# A nanobody against a NIPSNAP domain-containing protein

An arginine stands out from a helix of the target, a NIPSNAP domain-containing protein from Candidatus Thorarchaeota, and meets a histidine and a tryptophan of the starting nanobody. Every structure and binding effect described here is computed, not measured.

Target sequence: MAIYMLYRTKSKDEKSGELNELREEFEGIYKKYKVNIIGFWETADDPSEVYYISKYEDEADYKSTTDQLRSDERYAELTKKLEEVRLDFQAVKLTPLWIPE

Starting nanobody: QVQLVESGGGLVQAGDSLRLSCAASGLTFSDYHMGWFRQAPGREREFVASISDDGTTYYGTDSVKGRFAISRDNAKNTMYLQMNSLKPEDTAVYYCAAVDSSSYDLYWHYWGQGTQVTVSS

In silico complex, binder last:
């Protein structure tokens, strides 16, 4: 059963540029580990708030991929930097009811 | 309430071995991913090795050279780092870290205070 993770990150308004730079660096790591990123979005009229969705084929894919990300040196560095600029963070694990083709 | 306590550090000579231990309390150890990081003076903290709740291991660049081995003993609530063929560049404070395997935040939530490893030439 496919697993979708929805992530929300909110920074201080004056830190939105820094948040966007970090997001670009995270994209490189997601490519390295072939993470299936459905997309990155910002809240309309609020560039300090971003959302993204990643997809995993099943629980095993989710565990293996997140274990590798957690153990990546650059990923650890970037998450430390992200913590310094974020005000709020939310993660929701989703299972599909319907996915259009 | 979660506590991670590193031990086994010390002063050794190049070529020596050390085994670091991380004793965990205040948690259900088998539900946690565990990791080792290190920080040398004037450098950023870097990843050394990790071991998932199911025992799968991952290594940073130096560990991939076959010198370091991570392990865990869930019965003793303890993680280990066997460090062989130590070099002066391995000199650093070594930190253990932990995160609940059910956490959706991929951030290491708990950290120990560190143990110093010094390798003289």
């Amino acid at each position: 059963m496919a697993i979708y993770m929805l992530y929300r990150t909110k920074s201080k308004d004056e830190k939105s540029g820094e948040l966007n730079e970090l997001r670009e660096e995270f994209e490189g790591i997601y490519k390295k580990y072939k993470v299936n990123i459905i997309g990155f979005w910002e809240t309309a009229d609020d560039p300090s708030e971003v959302y993204y969705i990643s997809k995993y084929e099943d629980e095993a894919d989710y565990k293996s991929t997140t274990d590798q990300l957690r153990s990546d040196e650059r990923y650890a560095e970037l998450t430390k930097k992200l913590e310094e600029v974020r005000l709020d963070f939310q993660a929701v694990k989703l299972t599909p009811l319907w996915i259009p083709e | 309430q979660v506590q991670l306590v590193e031990s086994g550090g010390g002063l050794v000579q190049a070529g020596d071995s050390l085994r670091l231990s991380c004793a965990a309390s205040g948690l259900t150890f088998s539900d946690y991913h565990m990791g080792w990081f290190r920080q040398a003076p004037g450098r950023e903290r870097e990843f050394v090795a990790s071991i998932s709740d199911d025992g799968t291991t991952y290594y940073g660049t130096d560990s991939v050279k076959g010198r370091f081995a991570i392990s865990r003993d869930n019965a003793k609530n303890t993680m280990y780092l066997q460090m062989n063929s130590l070099k002066p560049e391995d000199t650093a404070v070594y930190y253990c870290a932990a995160v609940d395997s059910s956490s959706y935040d991929l951030y290491w939530h708990y950290w120990g205070q560190g143990t110093q490893v010094t390798v003289s030439s």

Numbering runs sequentially along each chain, not by an antibody scheme. The arginine is target Arg70, met by binder His33 and Trp108. Mutations are always in the binder, and each design is built on and compared with the incumbent, the best design so far.

## CDR3 and the target's strands

Problem: Where does the Y104F, D105E design stand against the incumbent in predicted binding?

Solution: Behind it. Binder Tyr104 rests against target Met5 and Lys93, while binder Asp105 forms a salt bridge with target Arg86 and touches target Phe89. The mutations only remove a hydroxyl and lengthen an acid, but they yield no reliable model, and neither can be blamed alone.

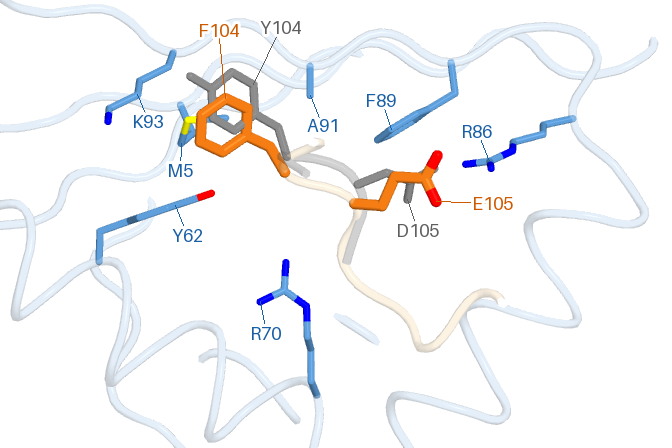
Y104F and D105E near target Met5, Arg86, Phe89 and Lys93, with old side chains gray, new ones orange and target residues blue. The close-ups each come from a single predicted structure, whose polar contacts are dashed; the discussion ignores those that don't recur across predictions.

Problem: Is the target expected to be bound less tightly after V99I and Y104S?

Solution: Yes, less tightly. Binder Val99 only grazes target Arg70. Serine may be too small to replace the tyrosine against target Met5 and Lys93, though the new contacts are uncertain and either mutation could be responsible.

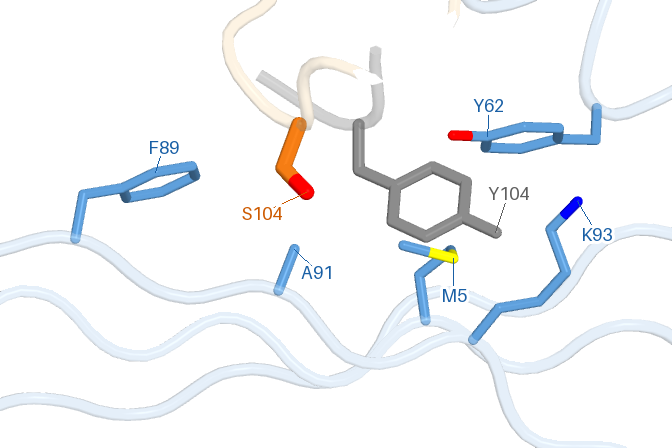
Y104S with target Met5, Ala91 and Lys93.

Problem: Does D105Q weaken the modelled interaction?

Solution: Yes, it does. Glutamine is longer than aspartate and neutral, so it cannot keep the salt bridge to target Arg86. That is a plausible cause, although its placement is unresolved.

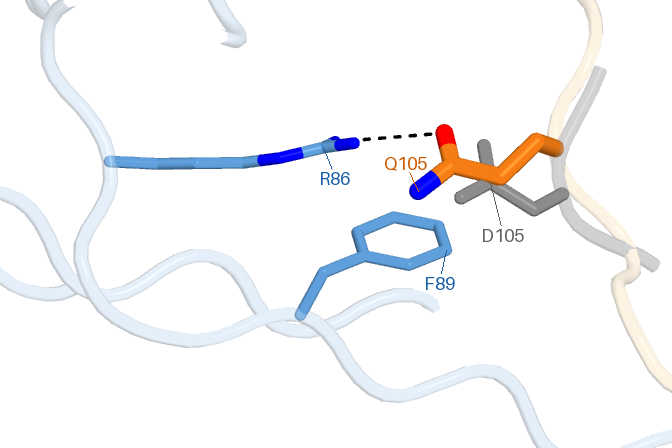
D105Q with target Arg86 and Phe89.

## The loops along the target's helices

Problem: Is predicted binding better after S52E and Y107A, or not?

Solution: It is worse. Binder Ser52 brushes target Lys63 and Asp67, and binder Tyr107 lies against target Thr79 and Glu83. Alanine gives up the ring's surface, and glutamate might repel target Asp67, but no dependable structure distinguishes these explanations.

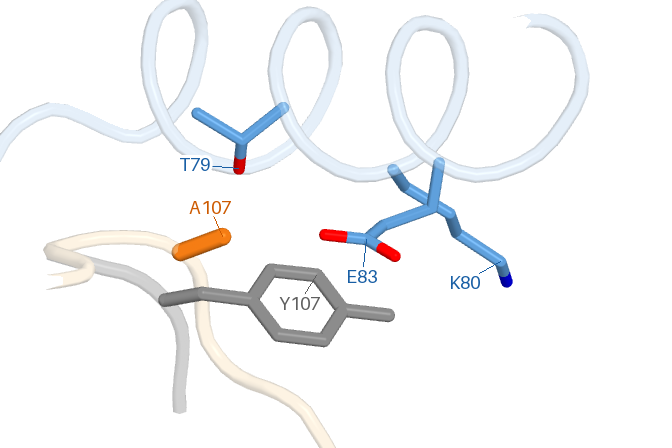
Y107A with target Thr79, Lys80 and Glu83.

Problem: For H33W with S52H, give the direction of any change in computed binding.

Solution: Downward. Binder His33, in CDR1, leans on target Arg70 and hydrogen-bonds to it. Both replacements are bulkier and may crowd this helix, though their positions remain unclear.

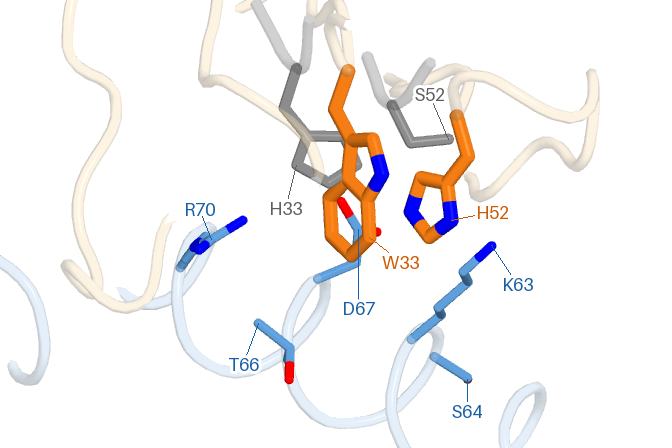
H33W and S52H with target Lys63, Asp67 and Arg70.

Problem: Where do the predictions place S103H with Y104Q relative to the incumbent?

Solution: Behind it. Binder Ser103 has no lasting target contact, while Y104Q removes the ring beside target Met5 and Lys93. Lost packing is possible, but without a trustworthy model the histidine cannot be excluded.

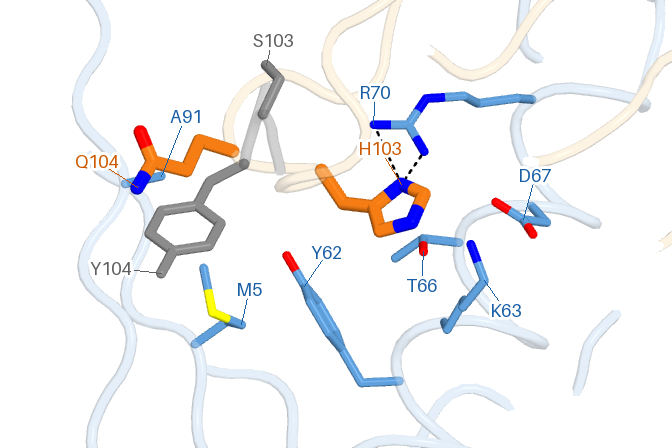
Y104Q and S103H with target Met5, Tyr62, Arg70 and Ala91.

Problem: Should we expect a looser hold on the target after S52N and Y104Q?

Solution: Yes, a much looser one is predicted, with no settled arrangement. The same ring is lost as in the previous design, so the steeper fall presumably reflects the accompanying mutation. Asparagine may fit poorly where serine skims target Lys63 and Asp67.

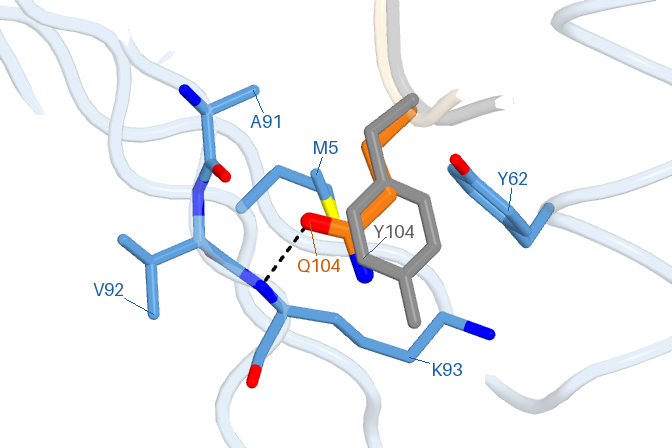
Y104Q with target Met5, Ala91 and Lys93.

Problem: Do D53E and Y58W weaken the computed interaction?

Solution: Yes, they do. In CDR2, binder Asp53 scarcely reaches target Lys63, and binder Tyr58 covers target Asp67 and Ser71. Both mutations keep the general chemistry and add size, which suggests a problem of fit, but the new geometry is unknown.

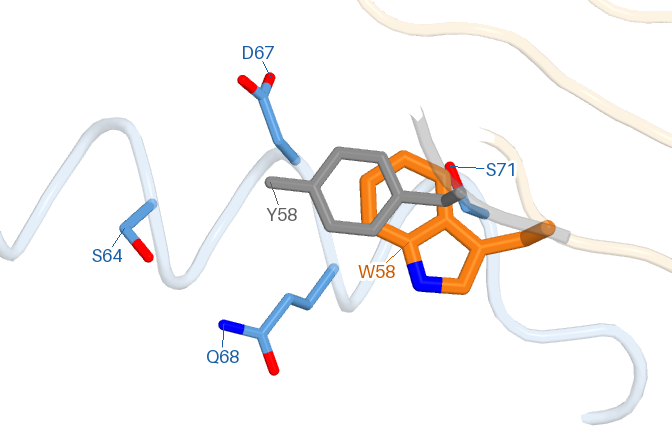
Y58W with target Asp67, Gln68 and Ser71.

Problem: Is modelled binding better after S103D and Y107K, or not?

Solution: Better, yes, and this design becomes the incumbent. Where tyrosine lay against target Thr79 and Glu83, binder Lys107 touches that glutamate and forms a salt bridge with it. Binder position 103 makes no consistent contact before or after. The charge pair is the visible explanation, though its contribution is not isolated.

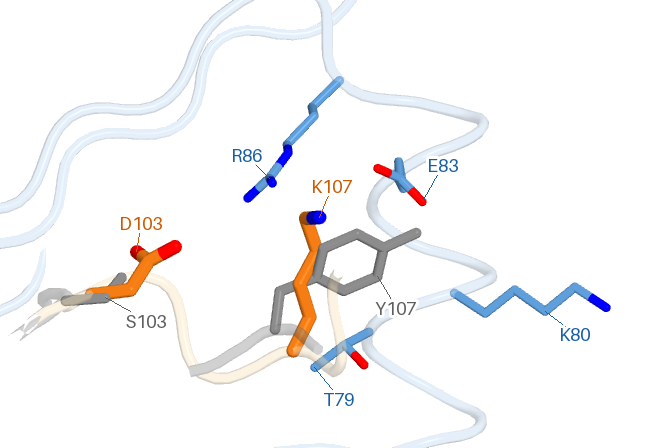
Y107K and S103D with target Thr79, Glu83 and Arg86.

## Around target Lys63, Asp67 and Arg70

Problem: In which direction do H33I and D53A move predicted binding?

Solution: Sharply downward. In the incumbent, binder Asp53 now forms a salt bridge with target Lys63. Alanine cannot preserve it, nor can isoleucine's side chain replace the histidine's hydrogen bond to target Arg70. Either loss may matter, and no credible complex emerges to clarify which.

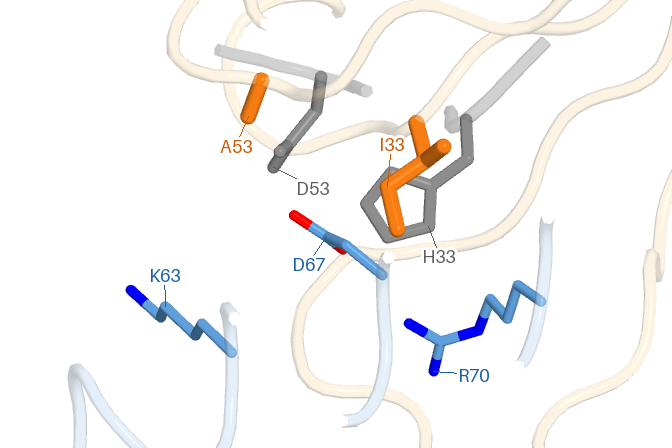
H33I and D53A with target Lys63, Asp67 and Arg70.

Problem: Does H33F weaken the predicted interaction?

Solution: No, it tightens greatly, and the mutation joins the incumbent. Binder Phe33 gives up the hydrogen bond to target Arg70 but lies against both that arginine and target Asp67. Binder Ser52 gains hydrogen bonds to target Lys63 and Asp67, although binder Asp53 now sits near the latter's like charge. A flat, nonpolar ring of this size apparently serves better than the histidine's polar one.

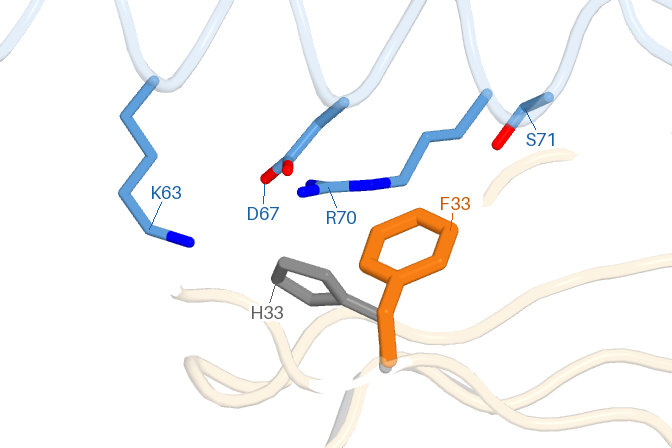
H33F with target Lys63, Asp67, Arg70 and Ser71.

Problem: Is the target predicted to be held less tightly after D53Y?

Solution: Yes, far less tightly. Tyrosine touches target Lys63 and removes a repulsion with target Asp67, but the salt bridge goes. Target Lys63 also loses its hydrogen bond with binder Ser52 and its packing with binder Asp54. This network seems to outweigh the gains, which include binder Val99 settling against target Arg70.

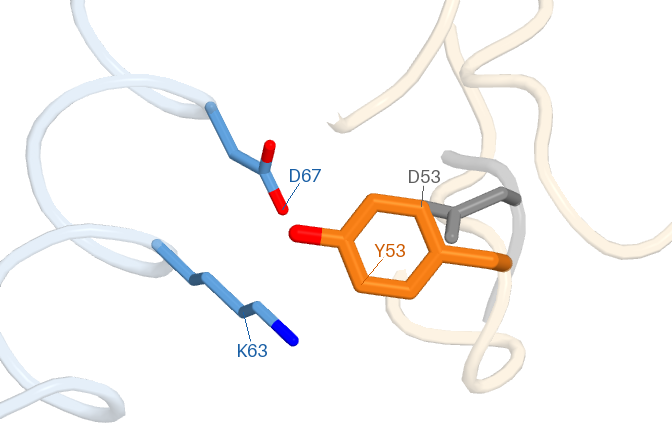
D53Y with target Lys63 and Asp67.

Problem: Do V99I and D103S loosen the modelled interaction?

Solution: Yes, greatly. Binder Ile99 presses on target Arg70, which valine only grazed. However, binder position 103 loses the backbone hydrogen bond it now makes to that arginine, and binder Trp108 loses its packing there. Aspartate may support the loop's shape, or isoleucine may intrude.

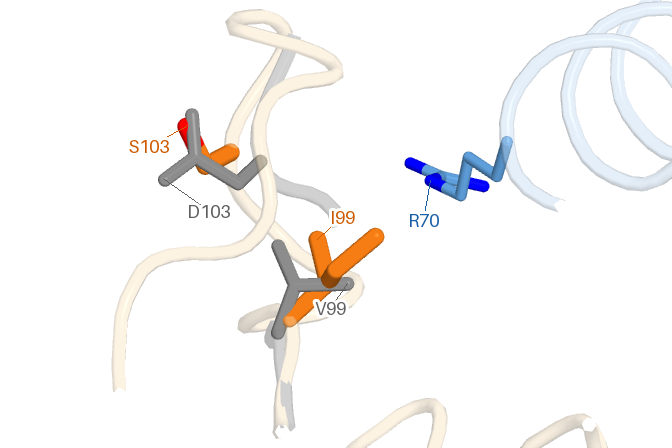
D103S and V99I with target Arg70.

## The CDR3 and CDR1 contact patches

Problem: Is computed binding better after Y104P and H109D, or not?

Solution: It is better, and both are carried forward. Binder Tyr104 touches target Met5, Ala91 and Lys93, whereas proline keeps only the alanine. Binder position 109 has no stable contact either way. The contacts do not explain the gain, though proline might stiffen the loop usefully.

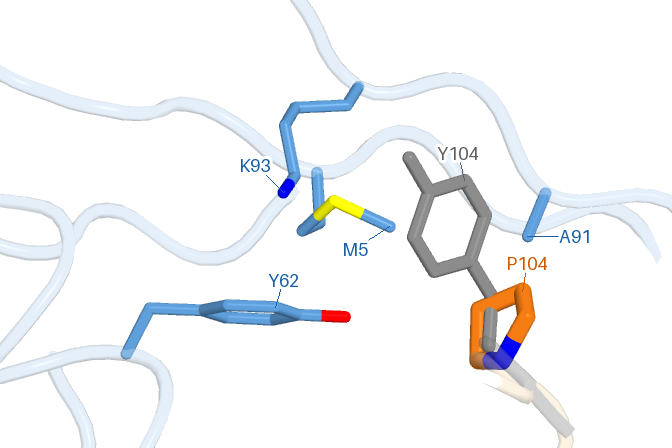
Y104P with target Met5, Ala91 and Lys93.

Problem: For D105I, which way does predicted binding move?

Solution: Steeply downward, with no reliable placement. Binder Asp105 pairs with target Arg86 and touches target Phe89, despite the nearby negative charge of target Glu83. Isoleucine, like glutamine, cannot form that salt bridge. The earlier glutamate design hints that length matters too, though it carried another mutation.

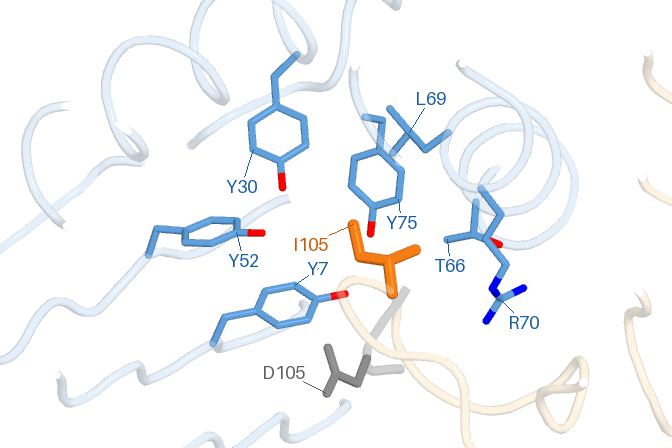
D105I with target Thr66, Leu69, Arg70 and Tyr75.

Problem: Where does F33V stand relative to the incumbent in expected binding?

Solution: Behind it. Valine keeps contact with target Arg70 but loses target Asp67, probably because it is too short to span both as phenylalanine does.

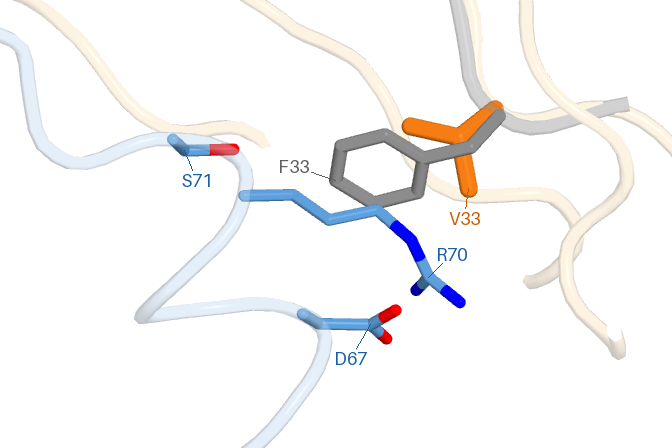
F33V with target Asp67, Arg70 and Ser71.

## The whole interface

The best design carries H33F, S103D, Y104P, Y107K and H109D. It has a confidently modelled interface and is predicted to bind far better than the start.

Final sequence: QVQLVESGGGLVQAGDSLRLSCAASGLTFSDYFMGWFRQAPGREREFVASISDDGTTYYGTDSVKGRFAISRDNAKNTMYLQMNSLKPEDTAVYYCAAVDSSDPDLKWDYWGQGTQVTVSS

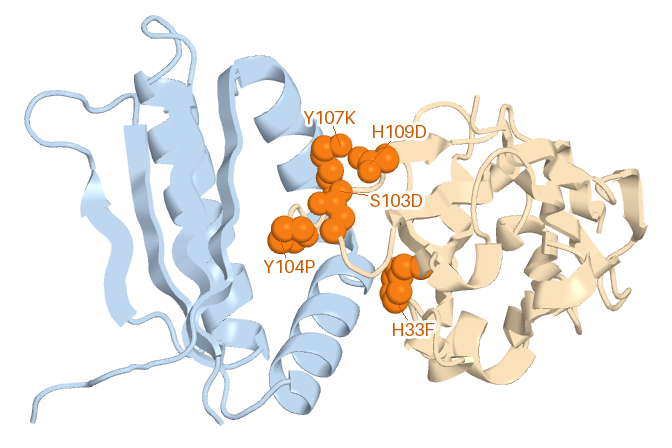
The final complex, with the target pale blue, the binder pale orange and side chains that differ from the start as orange spheres.

The predictions favor phenylalanine at binder position 33, spanning target Asp67 and Arg70, and aspartates at binder positions 53 and 105, paired with target Lys63 and Arg86 respectively. Single mutations support all three. Evidence from paired mutations also favors a binder with a small hydrogen-bonding serine at 52, aspartate at 103, proline at 104 together with aspartate at 109, and lysine at 107. That lysine finally rests against target Thr79 and Glu83 without its earlier salt bridge.

Binder Phe37, Phe47, Tyr58, Leu106 and Trp108 supply aromatic and aliphatic packing along the helices, though none is tested alone. The predictions discourage neutralizing the salt-bridging aspartates or shrinking binder position 33. Less certainly, they also discourage enlarging binder position 52, placing tryptophan at 33 or 58, and disturbing the CDR3 contacts around target Arg70.